# Fitting a minibinder to a response regulator domain

The chemical problem at this site is to cover exposed nonpolar side chains while accommodating the charged groups beside them. The target is a response regulatory domain-containing protein from Alphaproteobacteria, and the binder is a helical miniprotein of 64 residues. All structures are models, and every gain, loss or tie in binding is computed rather than measured.

Target sequence: MPTKPTIACIDDDPFVREALEGLLQSIGYTVLLFASAEEFLQSSALLQLSCLITDMKLGGMSGLQLLRQLAHDGHSIPTIVVTAFGDDQMRDQSLAAGAIGFLNKPIHEADLLALLKAATDRNSP

Starting binder: DPEADYYISQLKYFARRAKRKGDFLTLYEIAALLSMYKKTDDPEKKKRILASMMLLANYLKRLQ

Co-folded model of the target and the binder:
């Protein structure tokens, strides 16, 4: 029996989290929401996650710092970084740290779907 | 800023409509722009975000 892939989302704005949850659920994903990278790192979601979507600019640990921490800890989670005003340096740093994608906010649905499909195909049994 | 206040109010109205209709893409686009505007202190970046808010609000108004 196929199960819905689980996507974790990190954004410190509760309105953004609510909206993104609704969008991802409408596409067919199970969604876990986190207000901070620290909250995410303390969760059991790390072990059963198909994709992580994280904001770059967070109140504590940044999305880039989180990417580097995950790599250091040996976690291989497909990760999409989002940001309000990304530049080529941020993009290159995120991809070098292991992100599968780097998107400017607001996220266009087609770009997000392509990355999510790549993430879930990678992790298929 | 009275111009910003106007478009914030318009986008909140459209967000409530989008949520009732299950239009989560529109809801997310509004939420993202409002969040970006609130969090940004740089006046030039704030102006660019406001321009995006105006474009979205005017587009959504035409769809009514």
């Amino acid at each position: 029996m196929p199960t819905k892939p689980t996507i974790a989302c990190i954004d410190d704005d509760p309105f953004v989290r609510e909206a993104l949850e609704g969008l991802l659920q409408s596409i067919g994903y199970t969604v876990l929401l986190f207000a901070s990278a620290e909250e995410f790192l303390q969760s059991s979601a790390l072990l059963q996650l198909s994709c992580l979507i994280t904001d770059m600019k967070l109140g504590g640990m940044s999305g880039l710092q989180l990417l580097r921490q995950l790599a250091h800890d040996g976690h291989s989670i497909p990760t999409i970084v989002v940001t309000a005003f990304g530049d080529d340096q941020m993009r290159d740093q995120s991809l070098a740290a292991g992100a599968i994608g780097f998107l400017n906010k607001p996220i266009h649905e087609a770009d997000l779907l392509a990355l999510l499909k790549a993430a879930t195909d990678r992790n298929s049994p | 800023d009275p111009e910003a206040d106007y478009y914030i109010s318009q986008l909140k109205y459209f967000a409530r409509r989008a949520k009732r209709k299950g239009d989560f893409l529109t809801l997310y686009e509004i939420a993202a722009l409002l969040s970006m505007y609130k969090k940004t202190d740089d006046p030039e970046k704030k102006k660019r975000i406001l321009a995006s808010m105006m474009l979205l609000a005017n587009y959504l108004k035409r769809l009514q």

Each design is made from the reference, the best binder so far, and compared with it. Edits are always in the binder, and the target's residues are marked as such.

## 1. L25S/K45E

With L25S/K45E, predicted binding is essentially unchanged, and the starting binder remains the reference. On helix 2, L25 lies against target L23 and E109, whereas serine hydrogen-bonds to E109, perhaps offsetting the lost nonpolar contact. On helix 3, residue 45 rests on target F85 despite the charge reversal.

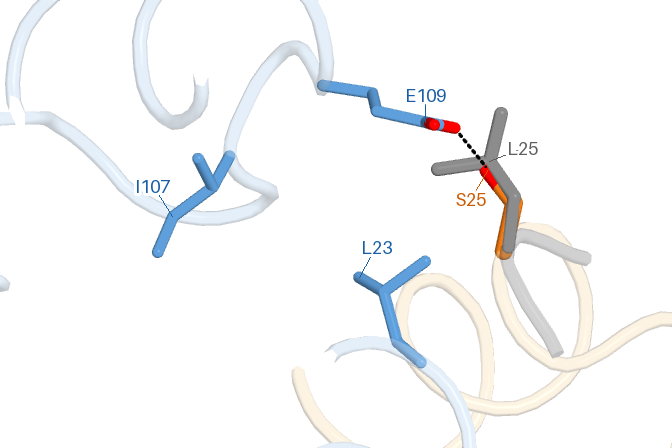
L25S near target L23, I107 and E109, with the old side chain gray, the new one orange and target residues blue. The close-ups each come from a single predicted structure, whose polar contacts are dashed; the discussion ignores those that don't recur across predictions.

## 2. K39M

K39M comes out behind in the prediction and is dropped. K39, on helix 2, forms a salt bridge with target D12. Methionine is similarly long but uncharged, and only grazes target K57. This acidic loop appears to need a positive partner.

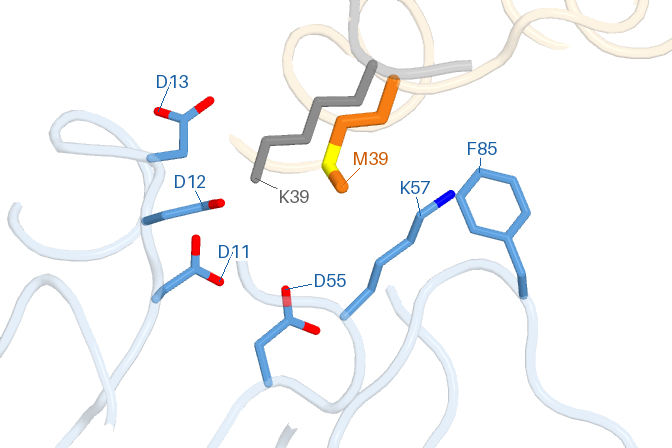
K39M with target D12, D13, D55 and K57.

## 3. A32W/S35N

Predicted affinity is far lower for A32W/S35N, which is set aside. In the reference, A32 sits against target P106 and S35 hydrogen-bonds to target D13. The edited binder cannot be placed reliably, so its contacts are unknown. Tryptophan may be too bulky here, but the asparagine could also be responsible.

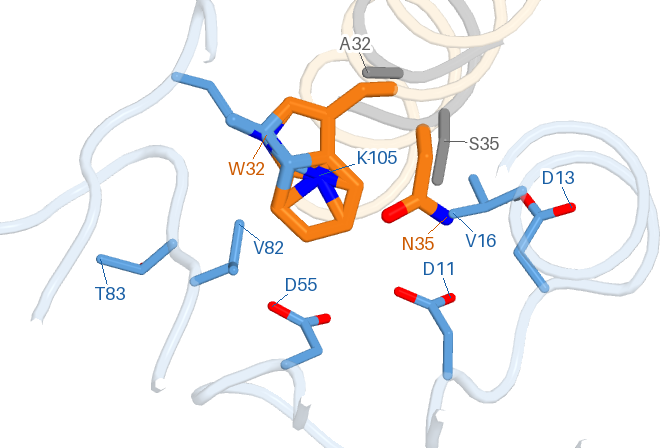
A32W/S35N with target D13, V16, T83 and K105.

## 4. L25H/I49K

L25H/I49K is predicted to be strongly deleterious and is not kept. Histidine stays against target E109 but gives up target L23. On helix 3, I49 packs against target F85, while lysine only skims F85 and target A84. Both edits weaken nonpolar contacts, and either could account for the loss.

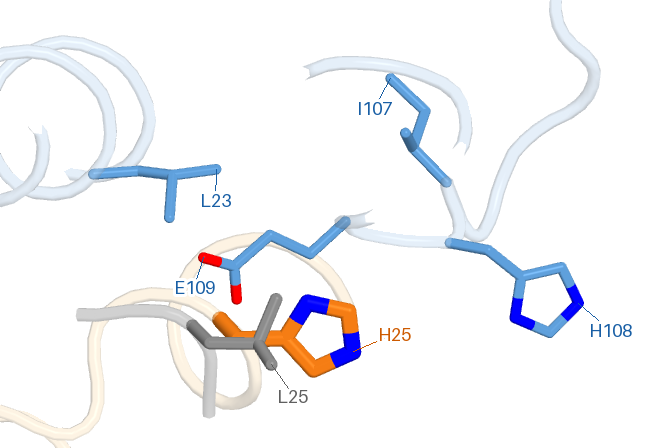
L25H with target L23, H108 and E109.

## 5. A32R/I49Y

A32R/I49Y falls far behind in the prediction, so the reference stands. Residue 32 leaves target P106 to reach target V16 and I107 and hydrogen-bond to the backbone of target T83. Tyrosine retains the contact with target F85. Burying arginine's charge among nonpolar groups may cost more than the new contacts return, though the tyrosine could contribute.

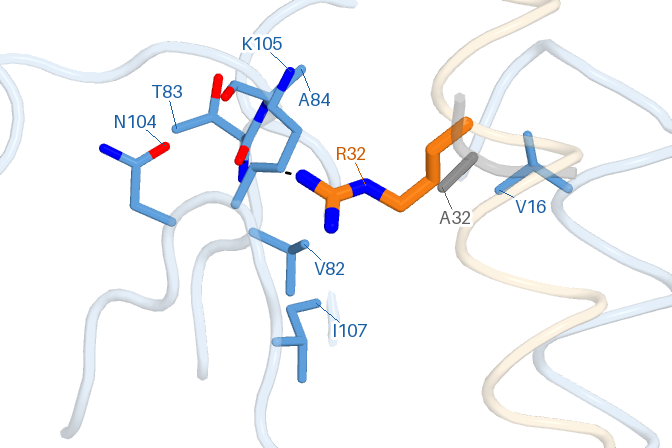
A32R with target V16, T83, K105 and I107.

## 6. A31V/A32T

A31V/A32T comes out ahead in the prediction and becomes the reference. Like alanine, V31 meets target F15 and V16, but with more nonpolar surface. T32 keeps target P106 and adds target K105, while binder L27 loses target F15. Modest enlargement probably fills space along helix 2, although neither edit can be credited alone.

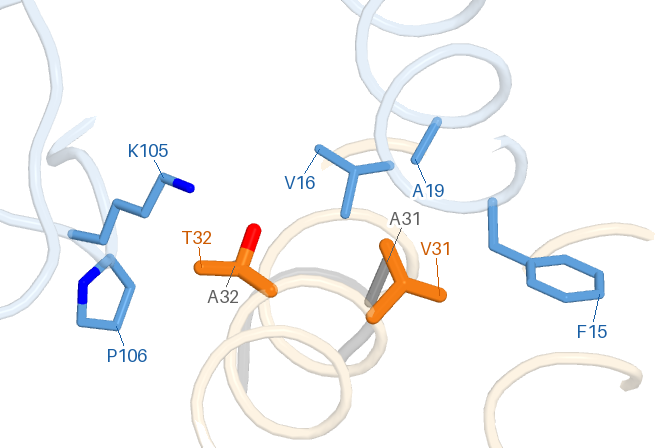
A31V/A32T with target F15, V16, K105 and P106.

## 7. E29I

Predicted binding is improved by E29I, and the new reference carries E29I/A31V/A32T. The glutamate on helix 2 has no persistent partner, and isoleucine merely brushes target P106. Neighboring Y28 settles against P106 and away from target V16 and A19. The benefit may come from that shift or from removing an unpaired charge at the rim.

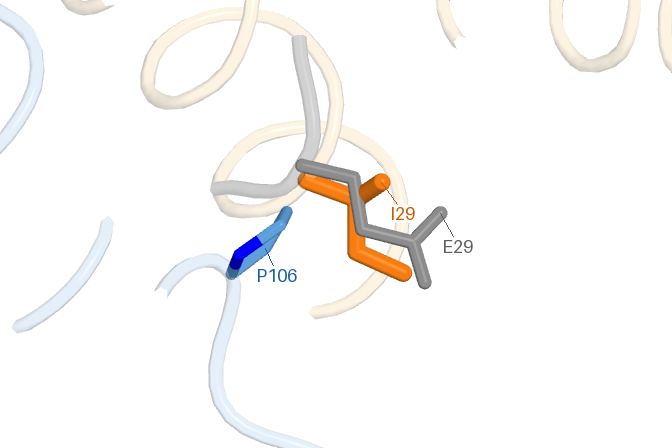
E29I beside target P106.

## 8. L25S

On its own, L25S is predicted to be neutral, and the reference keeps leucine. As in design 1, packing against target L23 and E109 gives way to a hydrogen bond with E109. Binder Y28 also regains target A19. The nonpolar and polar solutions seem about equally useful here.

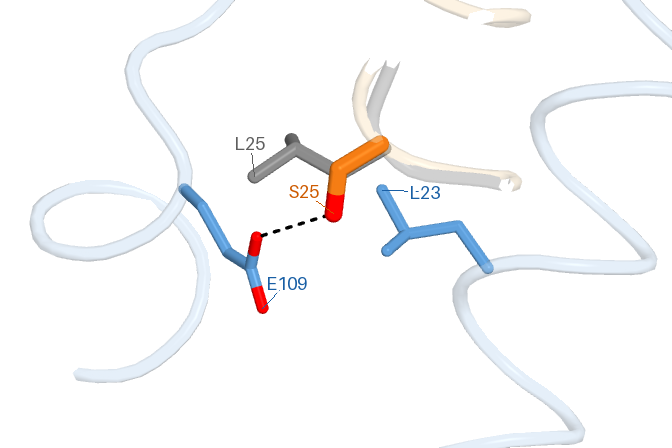
L25S with target L23 and E109.

## 9. K39R/K45E

K39R/K45E lowers predicted affinity and is discarded. In this reference, K39 bridges target D12 and D55 despite the nearby positive charge of target K105. Arginine pairs only with D12. E45 still touches target F85, but binder R48 no longer does. Lysine may fit between the aspartates better, although K45E could share the cost.

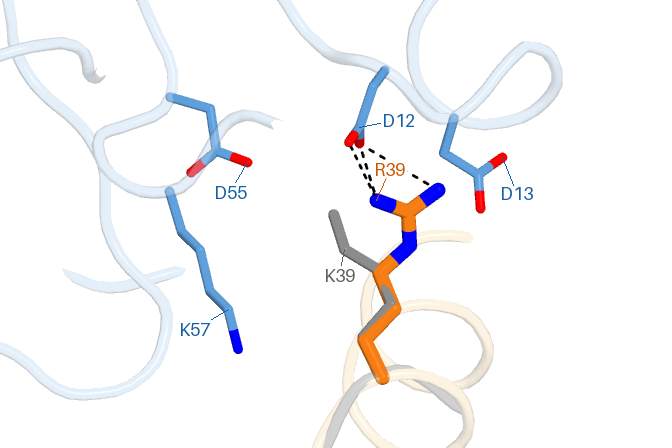
K39R with target D12, D13, D55 and K57.

## 10. K19I

For K19I, predicted binding is reduced, so lysine stays. K19 reaches from helix 1 to form a salt bridge with target E18, while isoleucine finds no lasting partner. The charge pair appears worthwhile even away from the main contact helix.

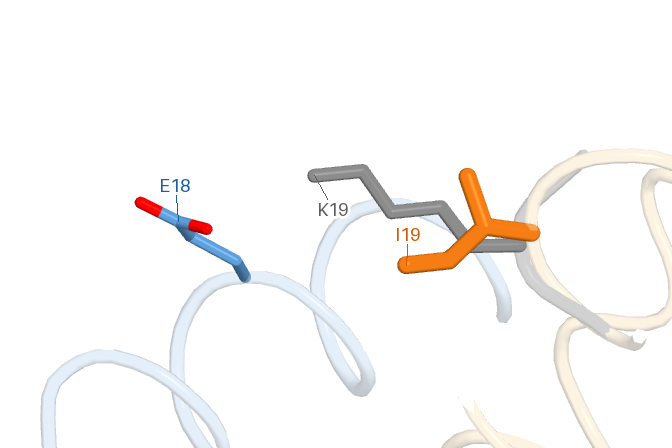
K19I opposite target E18.

## 11. F24M/K45E

F24M/K45E trails the reference in the prediction and is not carried forward. Methionine covers target G22 and L23 as F24 does, and residue 45 stays on target F85. These contacts do not explain the loss. A flat ring may cover the surface left open by glycine better than a flexible chain, but the edits are not separated.

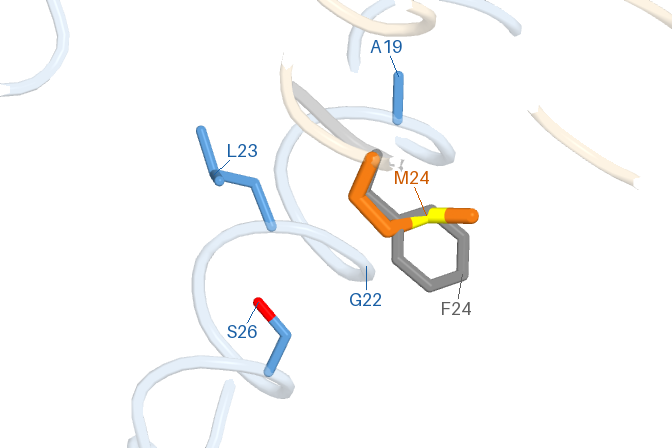
F24M with target A19, G22, L23 and S26.

## 12. F24Y

F24Y leaves predicted affinity about level, and phenylalanine is retained. Tyrosine lies over the same target residues, G22 and L23, and its hydroxyl gains no hydrogen bond to the target. This suggests that the ring is the useful part of either residue.

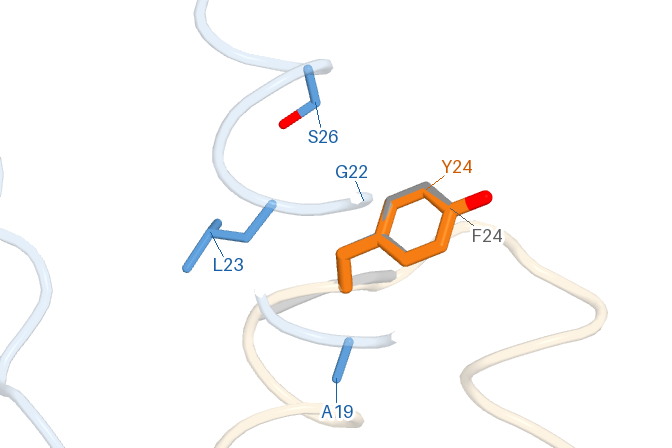
F24Y with target A19, G22, L23 and S26.

## 13. Y28I

Y28I sharply reduces predicted binding and is rejected. Y28, on helix 2, packs against target L20, P106 and I107 and hydrogen-bonds to the I107 backbone. Isoleucine touches target A19, L20 and I107, but loses P106 and the hydrogen bond.

The changes spread along the helix. Binder T32 now bonds to the I107 backbone, while L25 leaves target L23, L33 leaves P106, and S35 loses its hydrogen bond to target D13. Tyrosine's reach and hydroxyl probably help position the whole helix.

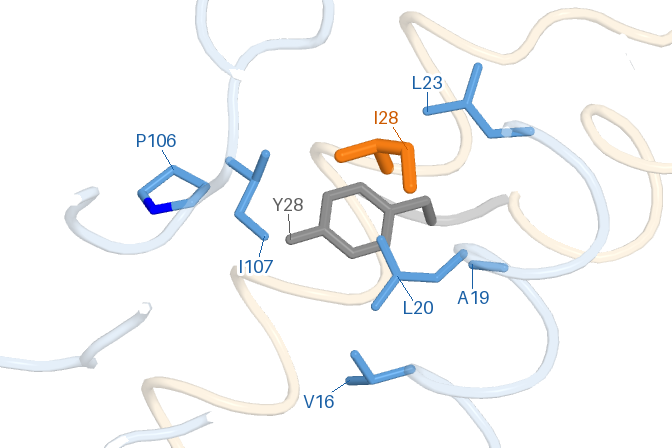
Y28I with target A19, L20, P106 and I107.

## 14. V31I

V31I is predicted to be deleterious, and valine stays. Isoleucine meets the same target F15 and V16, while binder Y28 picks up target A19 and L23. The contacts offer no clear cause, though the extra carbon may exceed the available room.

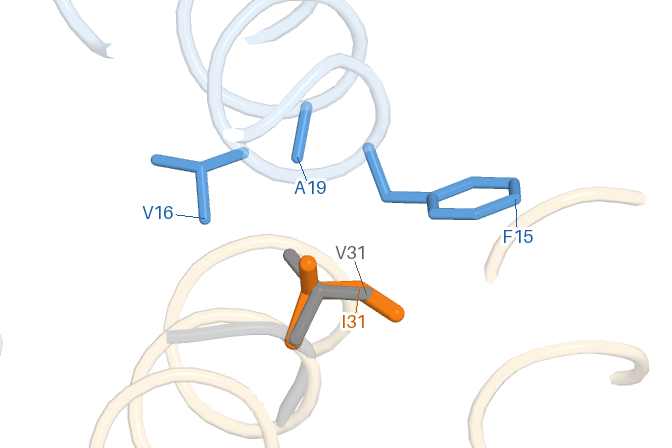
V31I with target F15, V16 and A19.

## 15. K21Q/F24L

Predicted affinity is lower with K21Q/F24L, so neither edit is adopted. Residue 21, on helix 1, has no regular target partner in either form. L24 keeps target L23 but loses target G22, and binder L27 slips off target A19. Losing the ring is the likelier cause, consistent with designs 11 and 12, though K21Q is not tested alone.

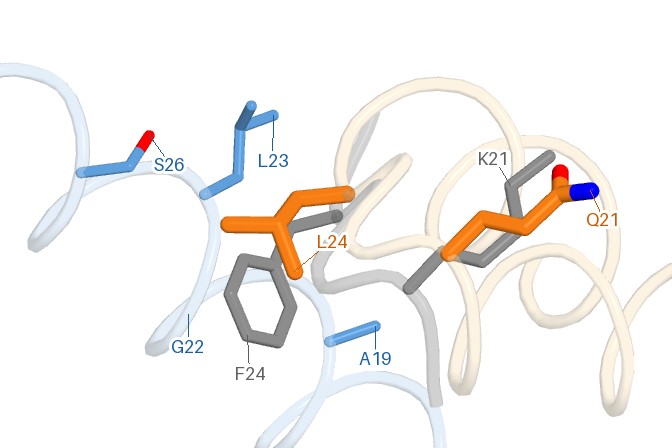
K21Q/F24L with target A19, G22, L23 and S26.

## 16. I49L

I49L ties with the reference in the prediction, and isoleucine remains. Leucine preserves the packing against target F85, although binder R48 loses its contact with that ring. Either aliphatic shape seems adequate here.

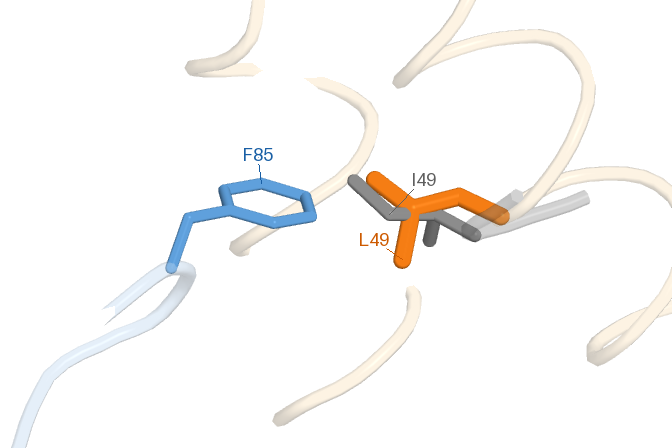
I49L beside target F85.

## 17. K45V

With K45V, predicted binding is reduced, and the edit is dropped. Valine still meets target F85, as lysine does. Over on helix 2, however, Y28, T32 and L33 all lose target P106, and Y28 moves toward target V16 and A19. A short, branched residue on helix 3 may alter how the whole binder sits.

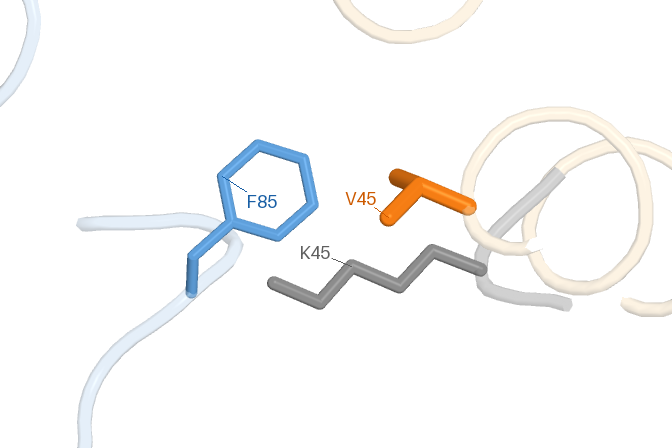
K45V beside target F85.

## 18. K45T

K45T comes out behind in the prediction, leaving the reference in place. Threonine keeps target F85, but binder Y28 again trades target P106 for target V16 and A19. Valine and threonine both branch close to the backbone, unlike lysine or the glutamate tolerated in design 1. Shape may therefore matter more than charge.

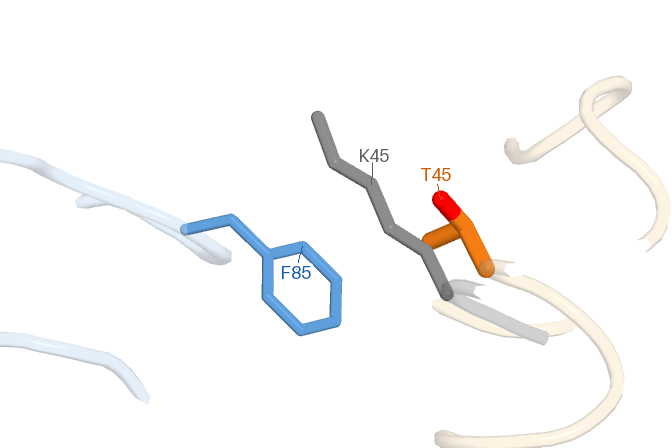
K45T beside target F85.

## 19. L25H/T32S

The prediction for L25H/T32S is less favorable than for the reference, and the pair is not kept. Histidine hydrogen-bonds to target E109 but loses target L23. Serine keeps target P106 without reaching target K105, and binder Y28 also leaves P106. Threonine's methyl may supply useful packing, but L25H appears in design 4 as well and may contribute to both losses.

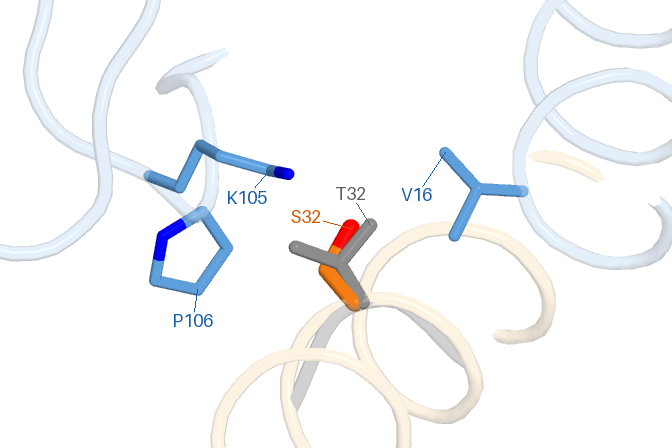
T32S with target V16, K105 and P106.

## What this target wants

The best binder overall is design 7, carrying E29I/A31V/A32T. It comes out far ahead of the starting binder in the prediction, with a confidently modelled interface.

Final binder: DPEADYYISQLKYFARRAKRKGDFLTLYIIVTLLSMYKKTDDPEKKKRILASMMLLANYLKRLQ

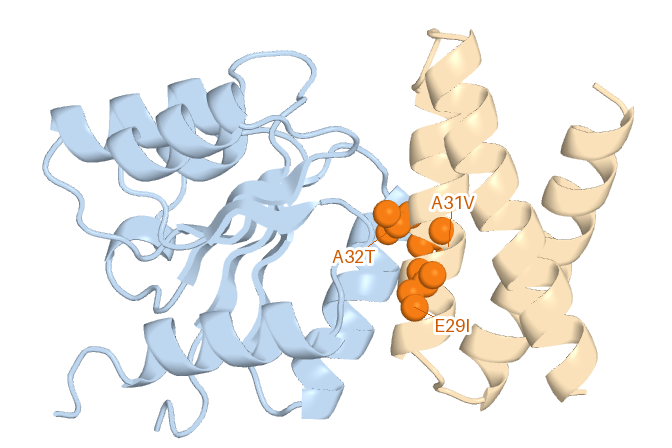
The final complex, with the target pale blue, the binder pale orange and side chains that differ from the start as orange spheres.

Helix 2 carries most of the interface. The predictions favor tyrosine at 28, packed among target L20, P106 and I107 and bonded to the I107 backbone, and an aromatic ring at 24 over target G22 and L23. They favor the modestly sized pair V31 and T32 against target F15, V16, K105 and P106, and isoleucine over glutamate at 29. Position 25 accepts leucine or serine.

Around this core, the predictions favor lysine at 19 for target E18 and at 39 for target D12 and D55. S35 provides a hydrogen bond to target D13, though its value is not isolated. On helix 3, target F85 is best matched by isoleucine or leucine at 49 and a longer side chain such as lysine at 45.

The predictions argue against removing either lysine's charge pair, replacing Y28 or V31 with isoleucine, and placing valine or threonine at 45. Less certainly, because the edits come in pairs, they disfavor nonaromatic residues at 24, histidine at 25, very large residues at 32, arginine at 39, and lysine or tyrosine at 49.